# Mutations in a nanobody designed against a DUF5655 domain-containing protein

The target was a DUF5655 domain-containing protein from Actinomycetota.

Target sequence: METGRTPEEFFTGHPFALAVFERVLEISRGAAPVAVRVSTSQVALRVRHGFASVWLPGQYLRHPDAEVVVSIALGRHVDSPRFKEVVHPSSKHWIHHLEVRALADLDDEVAGWLREAAERAG

Starting nanobody, numbered sequentially along the chain: EVQLVESGGGLVQAGGSLRLSCAASGFTSSYSKNGWYRQAPGKQRVVVASIFGDGGTNYPDSVKGRFTISRDNAKNTVYLQMNSLKPEDTAVYYCAKIYLGVFDDVHWGQGTQVTVSS

Here is the predicted structure of the unmutated complex.
Amino acid sequence: METGRTPEEFFTGHPFALAVFERVLEISRGAAPVAVRVSTSQVALRVRHGFASVWLPGQYLRHPDAEVVVSIALGRHVDSPRFKEVVHPSSKHWIHHLEVRALADLDDEVAGWLREAAERAG
Amino acid sequence: EVQLVESGGGLVQAGGSLRLSCAASGFTSSYSKNGWYRQAPGKQRVVVASIFGDGGTNYPDSVKGRFTISRDNAKNTVYLQMNSLKPEDTAVYYCAKIYLGVFDDVHWGQGTQVTVSS
């Protein structure tokens, strides 16, 4: 459910995660008219439907390996060691979880995945 | 699609025990968090146990030492063992699962009634 919170409020106390979100949004808006939805669990990026989200794994793991995760929904399974986990919640969607430890991790390869996801969602 | 089915509720005398089960269908993720919540008549739904994706647990003081959450990943099932039950534990108990992806928020079961007689 959408919470009415802003991304800044969701990421209170997490300036790096907010910076990651802002970079992901910037990249994605280069490809599509992206809207933002803040829920209790994540900050989601949407066109016709959701294609990516940014969230705090400490909400779900007592001992997370990273402060922030970017999830990317694609119509295919991308076999990359960069993803901590890939889940297949439906026949048409593969969700790829990328742990981000520096803004430099959001490189051209990641930007390509985000643009593909955004274009697929329009 | 994630579906959650609770079972194991019923009527029990104070001091007794019940074990609730929550069977989940659909996909799994290492980032999932499961919880048990309860809602008494006229009150808000509140958490009574949670289990993190890496196995850590958390309980409010009102049930700590009496309630135990556990998870069987092979069966995709979460349990709530409730001991030393009190009339104040009377409520509808719900399991909840949060999984992380671009489409969903919290998934709730339909609930199971627990009634503790004095």

All structures and binding effects reported here were computed, and none was measured.

## Mutant 1

The binder received glycine in place of Ser29, tryptophan in place of Tyr31, and asparagine in place of both Asp54 and Asp105. The serine had hydrogen-bonded to target Glu85, and the tyrosine to target Glu99 while lying among Trp55, Pro57, Leu61, Lys84 and His97. Asp54 had bonded to the target backbone at Arg62 and His63, and Asp105 to target Ser41.

For binding, the combination was predicted to be detrimental, so the starting sequence remained the working design. No reliable pose emerged to explain the loss.

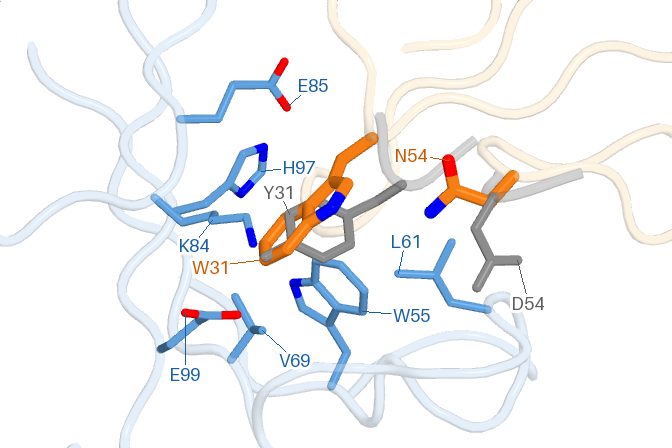
Tryptophan in place of Tyr31 and asparagine in place of Asp54 (old side chains gray, new orange), with target residues including Trp55, Leu61 and Glu99 (blue). In every panel, a dashed line is a polar contact in that particular model; the text follows the consensus of the predictions, so the two can differ.

## Mutant 2

This mutant had asparagine in place of Ser29, valine in place of Tyr31, glutamate in place of Asp54 and phenylalanine in place of Leu100. The first three had made the contacts above, and the leucine had rested against target Trp55 and Tyr60.

Its computed affinity came out far behind that of the working design. The binder could not be placed with confidence, and no single mutation could be blamed.

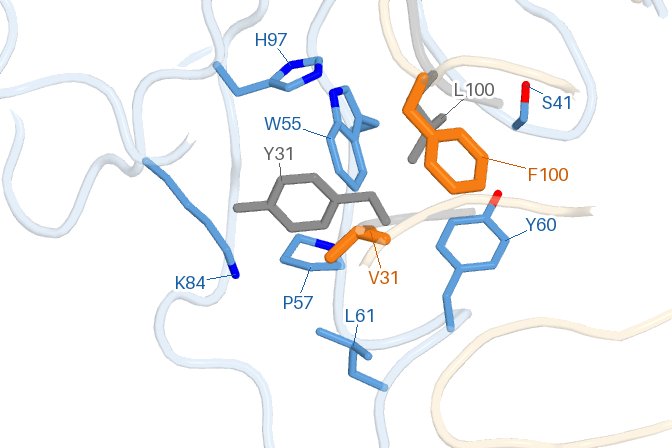
Valine in place of Tyr31 and phenylalanine in place of Leu100, with target Trp55, Tyr60 and Leu61.

## Mutant 3

Phenylalanine was put in place of Ser29, a hydrogen-bond partner of target Glu85.

The mutant was predicted to bind worse than the working design. The ring lay against target Glu85, Val87 and His97, but this packing probably did not compensate for taking a hydroxyl away from the carboxylate.

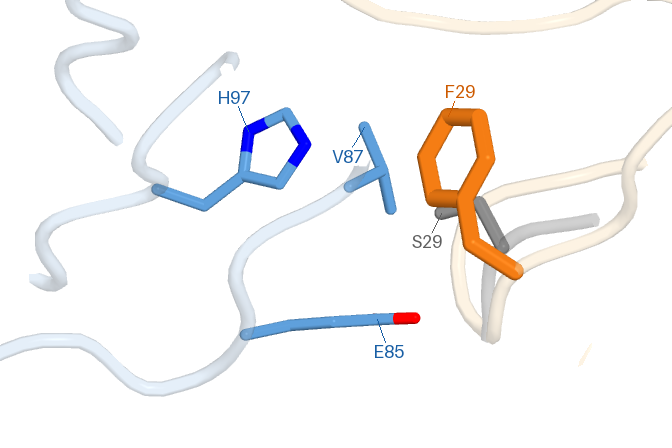
Phenylalanine in place of Ser29, with target Glu85, Val87 and His97.

## Mutant 4

The mutations were arginine in place of both Phe27 and Ser32, lysine in place of Ser30, and leucine in place of Gly53. Phe27 had covered target Val87 and Pro89, and Ser30 had bonded to target Glu85. Ser32 had grazed target Tyr60, with which Gly53 shared a backbone hydrogen bond.

Taken together, these mutations were expected to make binding far less tight than in the working design. Without a dependable pose, the cause remained unresolved.

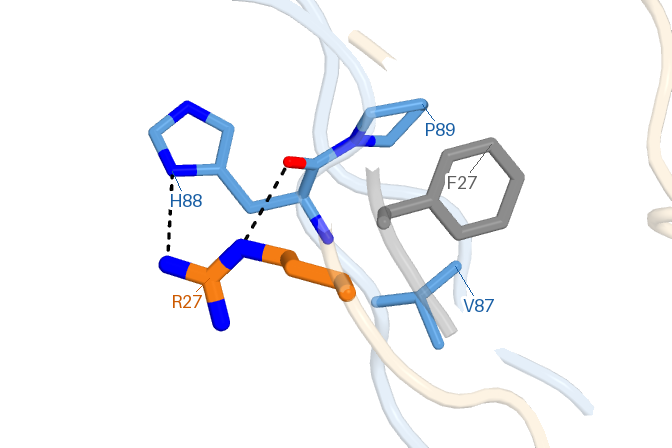
Arginine in place of Phe27, with target Val87, His88 and Pro89.

## Mutant 5

Glutamine was introduced in place of Thr57, whose backbone had hydrogen-bonded to target Arg62.

With glutamine present, modelled binding was about the same as for the working design, which was retained. The bond persisted, as suits a main-chain interaction, and small contact changes elsewhere apparently balanced out.

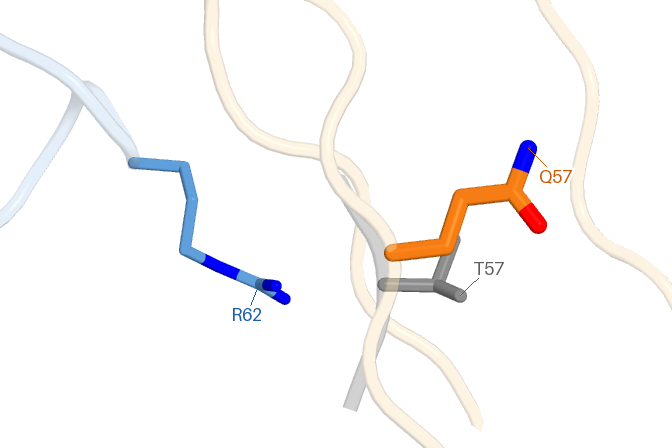
Glutamine in place of Thr57, with target Arg62.

## Mutant 6

Phenylalanine was put in place of Tyr31, whose ring had sat beside target Trp55 and whose hydroxyl had reached target Glu99.

For predicted binding, the mutation was neutral, and it was not kept. The new ring lost target Glu99 and Pro57 but still met Trp55, Leu61, Lys84 and His97. Aromatic packing seemed to matter more than the hydroxyl, although added CDR3 contacts may have offset a cost.

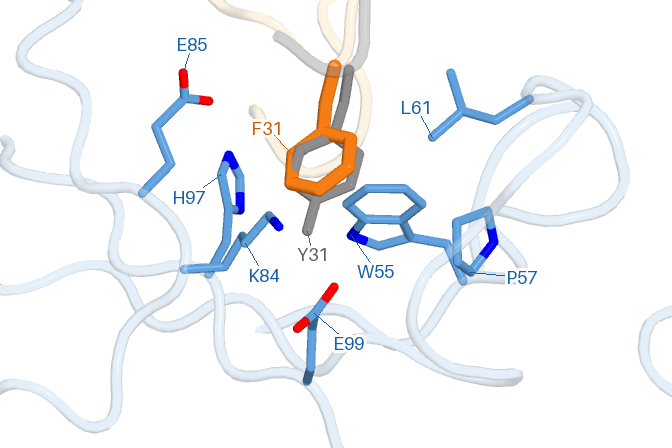
Phenylalanine in place of Tyr31, with target Trp55, Leu61, His97 and Glu99.

## Mutant 7

Glutamate was introduced in place of Ser32, which had only brushed target Tyr60.

Its computed affinity came out ahead, and this mutant became the working design. The glutamate made no lasting target contact, so the benefit was probably indirect. In CDR3, Val102 moved from target Gly50 and Phe51 to Ile95, Phe103 gained target Ala44 and Phe51, and Gly101 lost its bond to target Gln42.

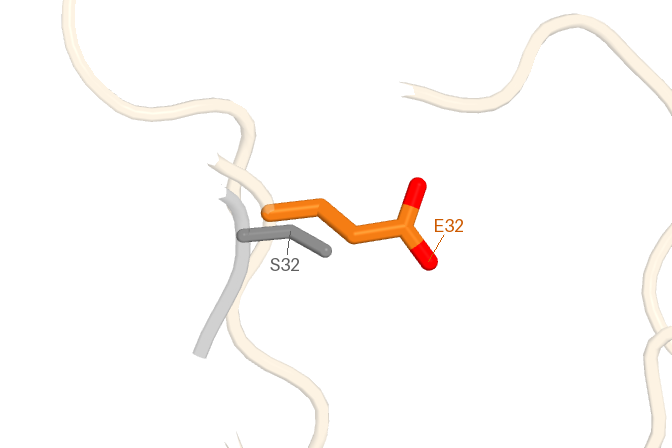
Glutamate in place of Ser32, with no target residue near enough to show.

## Mutant 8

This mutant carried lysine in place of Asn58, glycine in place of Val102, and leucine in place of both Tyr99 and Phe103. Asn58 and Tyr99 had lacked stable target contacts. Val102 had touched target Pro89 and Ile95, and Phe103 target Ala44, Gly50, Phe51, Ala52 and Ala73.

The mutant was predicted to bind better and became the working design. Leu99 settled against target Val87, Pro89 and Ile95, while Leu103 still covered target Gly50 to Ala52. Hydrogen bonds formed from the Gly101 backbone to target Ser53 and from Asp104 to target Gln42. Smaller side chains may have let CDR3 fit the hydrophobic strand surface more closely, but their separate contributions were not isolated.

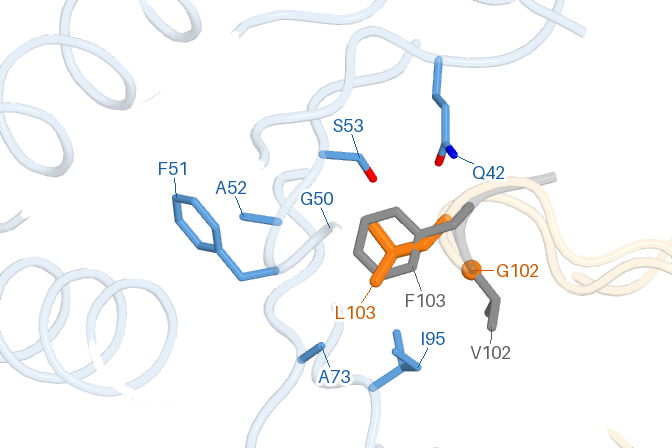
Leucine in place of Phe103 and glycine in place of Val102, with target Gln42, Phe51, Ala52 and Ile95.

## Mutant 9

The binder received asparagine in place of Ser30, threonine in place of Leu100, asparagine in place of Gly101 and tyrosine in place of Asp104. Their respective target partners had been Glu85; Trp55 and Tyr60; Ser53; and Ser39 and Gln42.

Taken as a whole, the mutant was expected to bind less tightly than the working design. Asn30 and Thr100 kept their partners, but Asn101 and Tyr104 did not, and the binder shifted, disengaging Leu99. These CDR3 losses offered a plausible explanation.

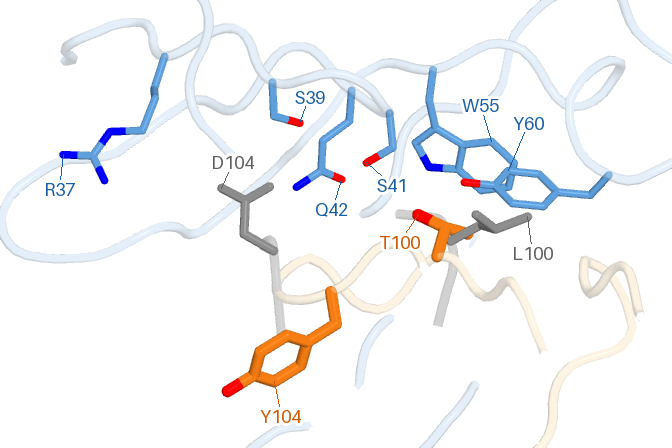
Threonine in place of Leu100 and tyrosine in place of Asp104, with target Ser39, Gln42, Trp55 and Tyr60.

## Mutant 10

Threonine was put in place of Gly101, whose backbone had bonded to target Ser53.

With threonine present, modelled binding was weaker than for the working design. It found no stable partner, the pose changed, and Leu99 left its hydrophobic patch on the target. The loop's previous conformation may have had no room for a side chain here.

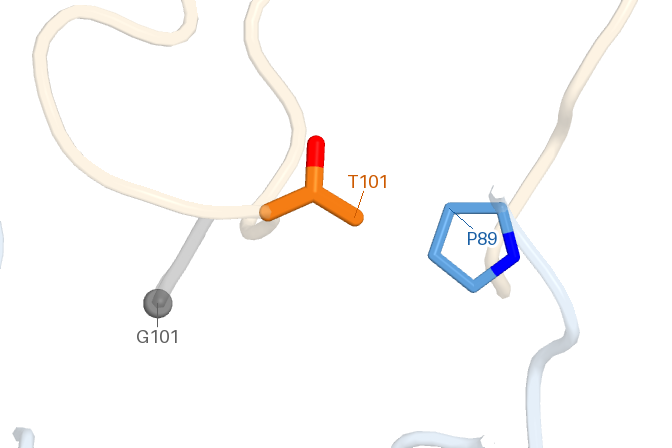
Threonine in place of Gly101, with target Pro89 and the old binder superimposed on the new pose.

## Mutant 11

Histidine was next put in place of Gly101, the partner of target Ser53.

For binding, the mutation was predicted to be detrimental relative to the working design. Histidine leaned on target Pro89 and bonded to its backbone, but the binder again shifted, losing the bond to target Ser53 and the packing of its own Leu99. Similar losses with such different side chains suggested a need for glycine itself.

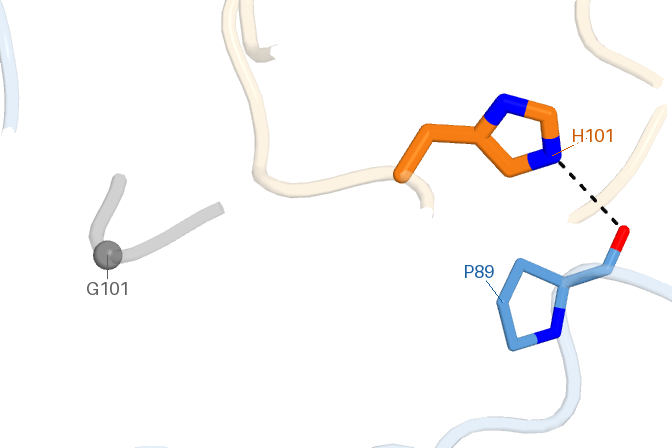
Histidine in place of Gly101, with target Pro89 and the old binder superimposed on the new pose.

## Mutant 12

The mutations were methionine in place of Phe27, histidine in place of Ser30, tyrosine in place of Phe52 and serine in place of Lys58. Their respective target contacts had been Val87 and Pro89; Glu85; Tyr60; and, marginally, Gln59.

Computed affinity fell far behind that of the working design. Met27 and Tyr52 preserved the earlier packing, but His30 bonded to target Glu85 only through its backbone. Leu99 also lost target Val87 and Ile95, and Asp104 lost target Ser39. Any of these losses could have contributed.

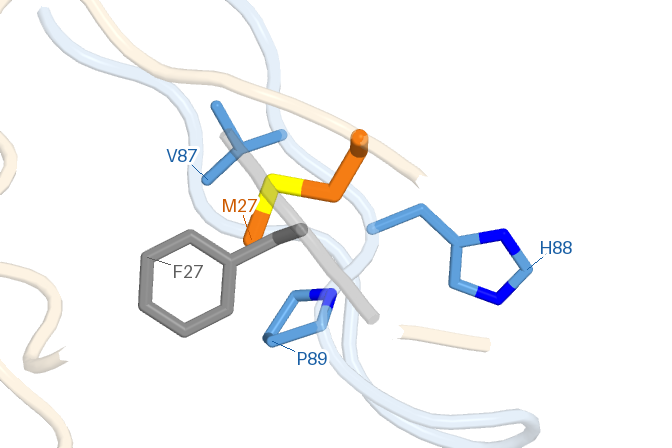
Methionine in place of Phe27, with target Val87, His88 and Pro89.

## Mutant 13

This mutant had phenylalanine in place of both Ser29 and Leu103, asparagine in place of Ser30, and arginine in place of Gly101. The serines had bonded to target Glu85 and the glycine to target Ser53, while the leucine had covered target Gly50 to Ala52.

It was predicted to bind far worse than the working design. Phe103 spread further and Arg101 reached target Pro89, but the pose moved and Phe27 lost target Val87 and Pro89. That loss, with those of the side-chain bonds to target Glu85 and the bond to Ser53, probably outweighed the added packing.

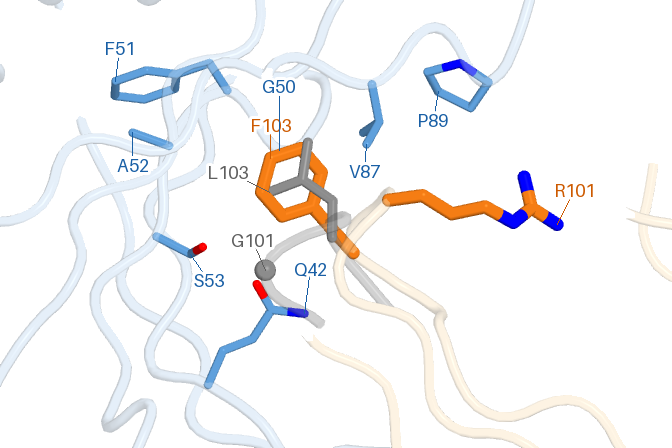
Phenylalanine in place of Leu103 and arginine in place of Gly101, with target Phe51, Ser53 and Pro89.

## Mutant 14

Leucine was introduced in place of Gly102, which had made only glancing contact with target Gln42.

Taken alone, this mutation was expected to leave binding far less tight than in the working design. Leu102 reached target Gly50, Ala73 and Ile95, while Leu99 lost target Val87, Pro89 and Ile95. The leucines may have competed for space, or the loop may have needed glycine's backbone freedom.

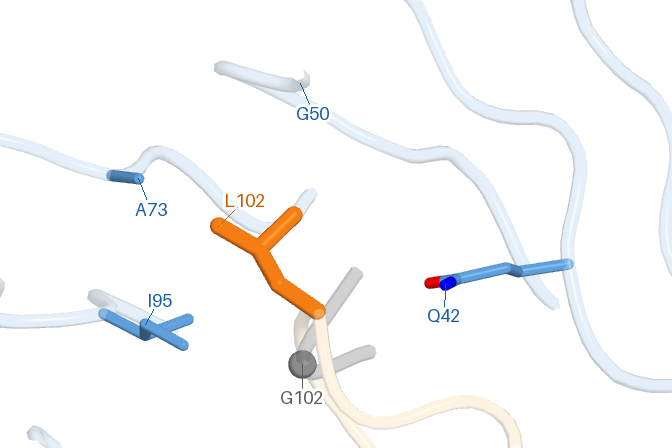
Leucine in place of Gly102, with target Gln42, Gly50, Ala73 and Ile95.

## Mutant 15

Asparagine was introduced in place of Gly56, which had only grazed target Arg62.

With asparagine present, modelled binding was stronger, and the mutant became the working design. Asn56 lay against target Arg62 and hydrogen-bonded to it and to the target backbone at Tyr60. Lys58 gained a bond to the target backbone at Gln59, and Leu99 reached target His97. An amide both donates and accepts hydrogen bonds, which probably suited these exposed polar groups.

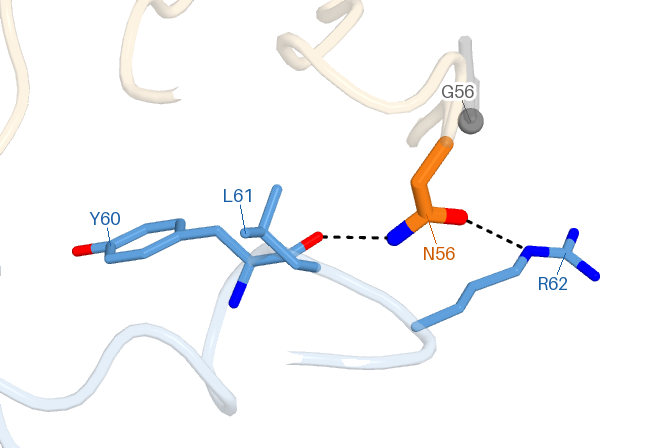
Asparagine in place of Gly56, with target Tyr60, Leu61 and Arg62.

## Mutant 16

Methionine was put in place of Asp54, which had touched target Leu61 and bonded to the target backbone at Arg62.

For predicted binding, the mutation was highly detrimental relative to the working design. Methionine made no persistent contact, Asn56 lost its bond to target Arg62, and Tyr31 lost target Leu61 and Val69. The short carboxylate had probably anchored this target loop in a way that a nonpolar chain could not.

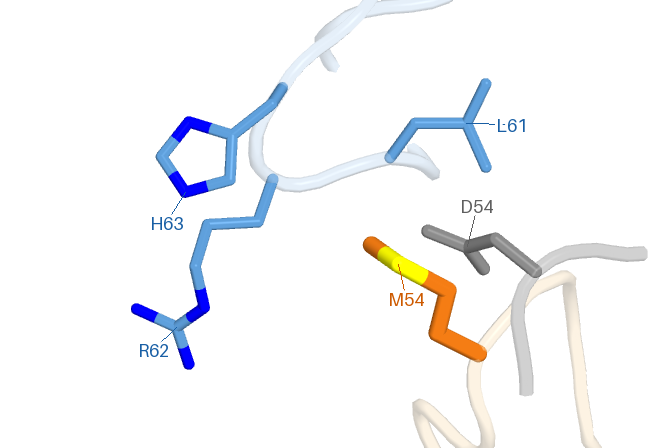
Methionine in place of Asp54, with target Leu61, Arg62 and His63.

## Mutant 17

Tyrosine was introduced in place of Asn34, which had no stable target partner.

Computed affinity came out about even with the working design, which was retained. Tyrosine likewise stayed clear of the target, a likely reason for the lack of effect.

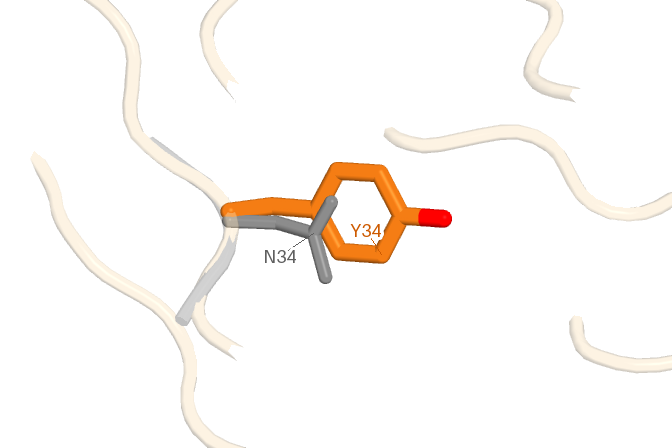
Tyrosine in place of Asn34, with no target residue near enough to show.

## Mutant 18

Phenylalanine was put in place of Lys33, which made no consistent target contact in the working design.

The mutant was predicted to bind worse. The ring met target Tyr60, and Asp54 formed a salt bridge with target Arg62. However, Asn56 lost its bond to that arginine, Gly101 its bond to target Ser53, and Leu99 its contact with target His97. The ring apparently disturbed more than it contributed.

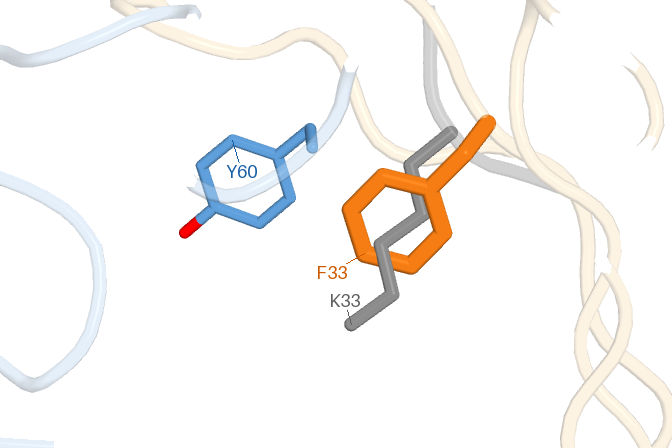
Phenylalanine in place of Lys33, with target Tyr60.

## Mutant 19

Tyrosine was introduced in place of Phe52, which had rested against target Tyr60.

Taken alone, this mutation was expected to leave binding about as tight as in the working design, and it was not kept. The ring contact survived, although Leu103 lost a backbone bond to target Gln42. This suggested that the tyrosine by itself had not caused the large predicted loss in mutant 12.

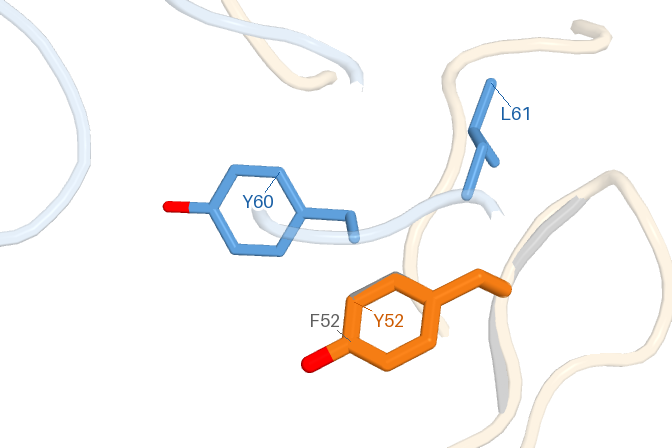
Tyrosine in place of Phe52, with target Tyr60 and Leu61.

## Final design and target preferences

Mutant 15 was the best design, with predicted binding far better than at the start and a confidently modelled interface. It carried glutamate in place of Ser32, asparagine in place of Gly56, lysine in place of Asn58, glycine in place of Val102, and leucine in place of both Tyr99 and Phe103.

Final sequence: EVQLVESGGGLVQAGGSLRLSCAASGFTSSYEKNGWYRQAPGKQRVVVASIFGDGNTKYPDSVKGRFTISRDNAKNTVYLQMNSLKPEDTAVYYCAKILLGGLDDVHWGQGTQVTVSS

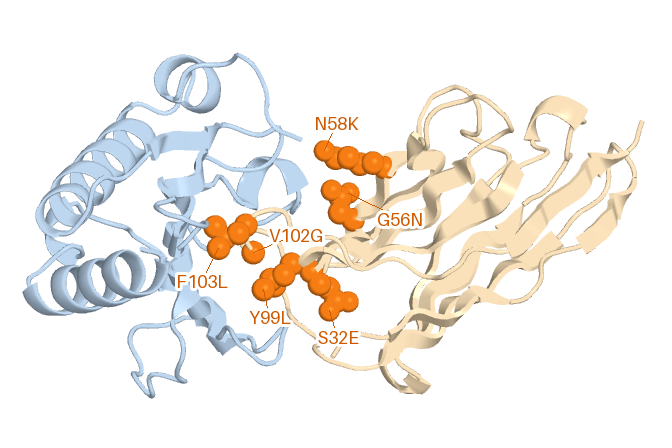
The final complex, with the target pale blue, the binder pale orange and the mutated side chains as orange spheres.

In CDR1, the predictions favored small hydroxyl side chains at positions 29 and 30 for target Glu85, and tyrosine or phenylalanine at 31 beside target Trp55 and His97. Binder Phe27 covered target Val87 and Pro89, although positions 27 and 30 were never varied alone. In CDR2, they favored an aromatic ring at 52 against target Tyr60, with short polar side chains, Asp54 and Asn56, bonding to the target from Tyr60 to Arg62.

In CDR3, they favored leucines at 99, 100 and 103 for the target's hydrophobic surfaces and aspartate at 104 for target Ser39, Ser41 and Gln42, on evidence from combined mutations. Single mutations supported glycine at 101 and 102. The predictions disfavored side chains at those glycines, methionine at 54 and phenylalanine at 29 or 33, all of which cost established hydrogen bonds or the packing of binder Leu99.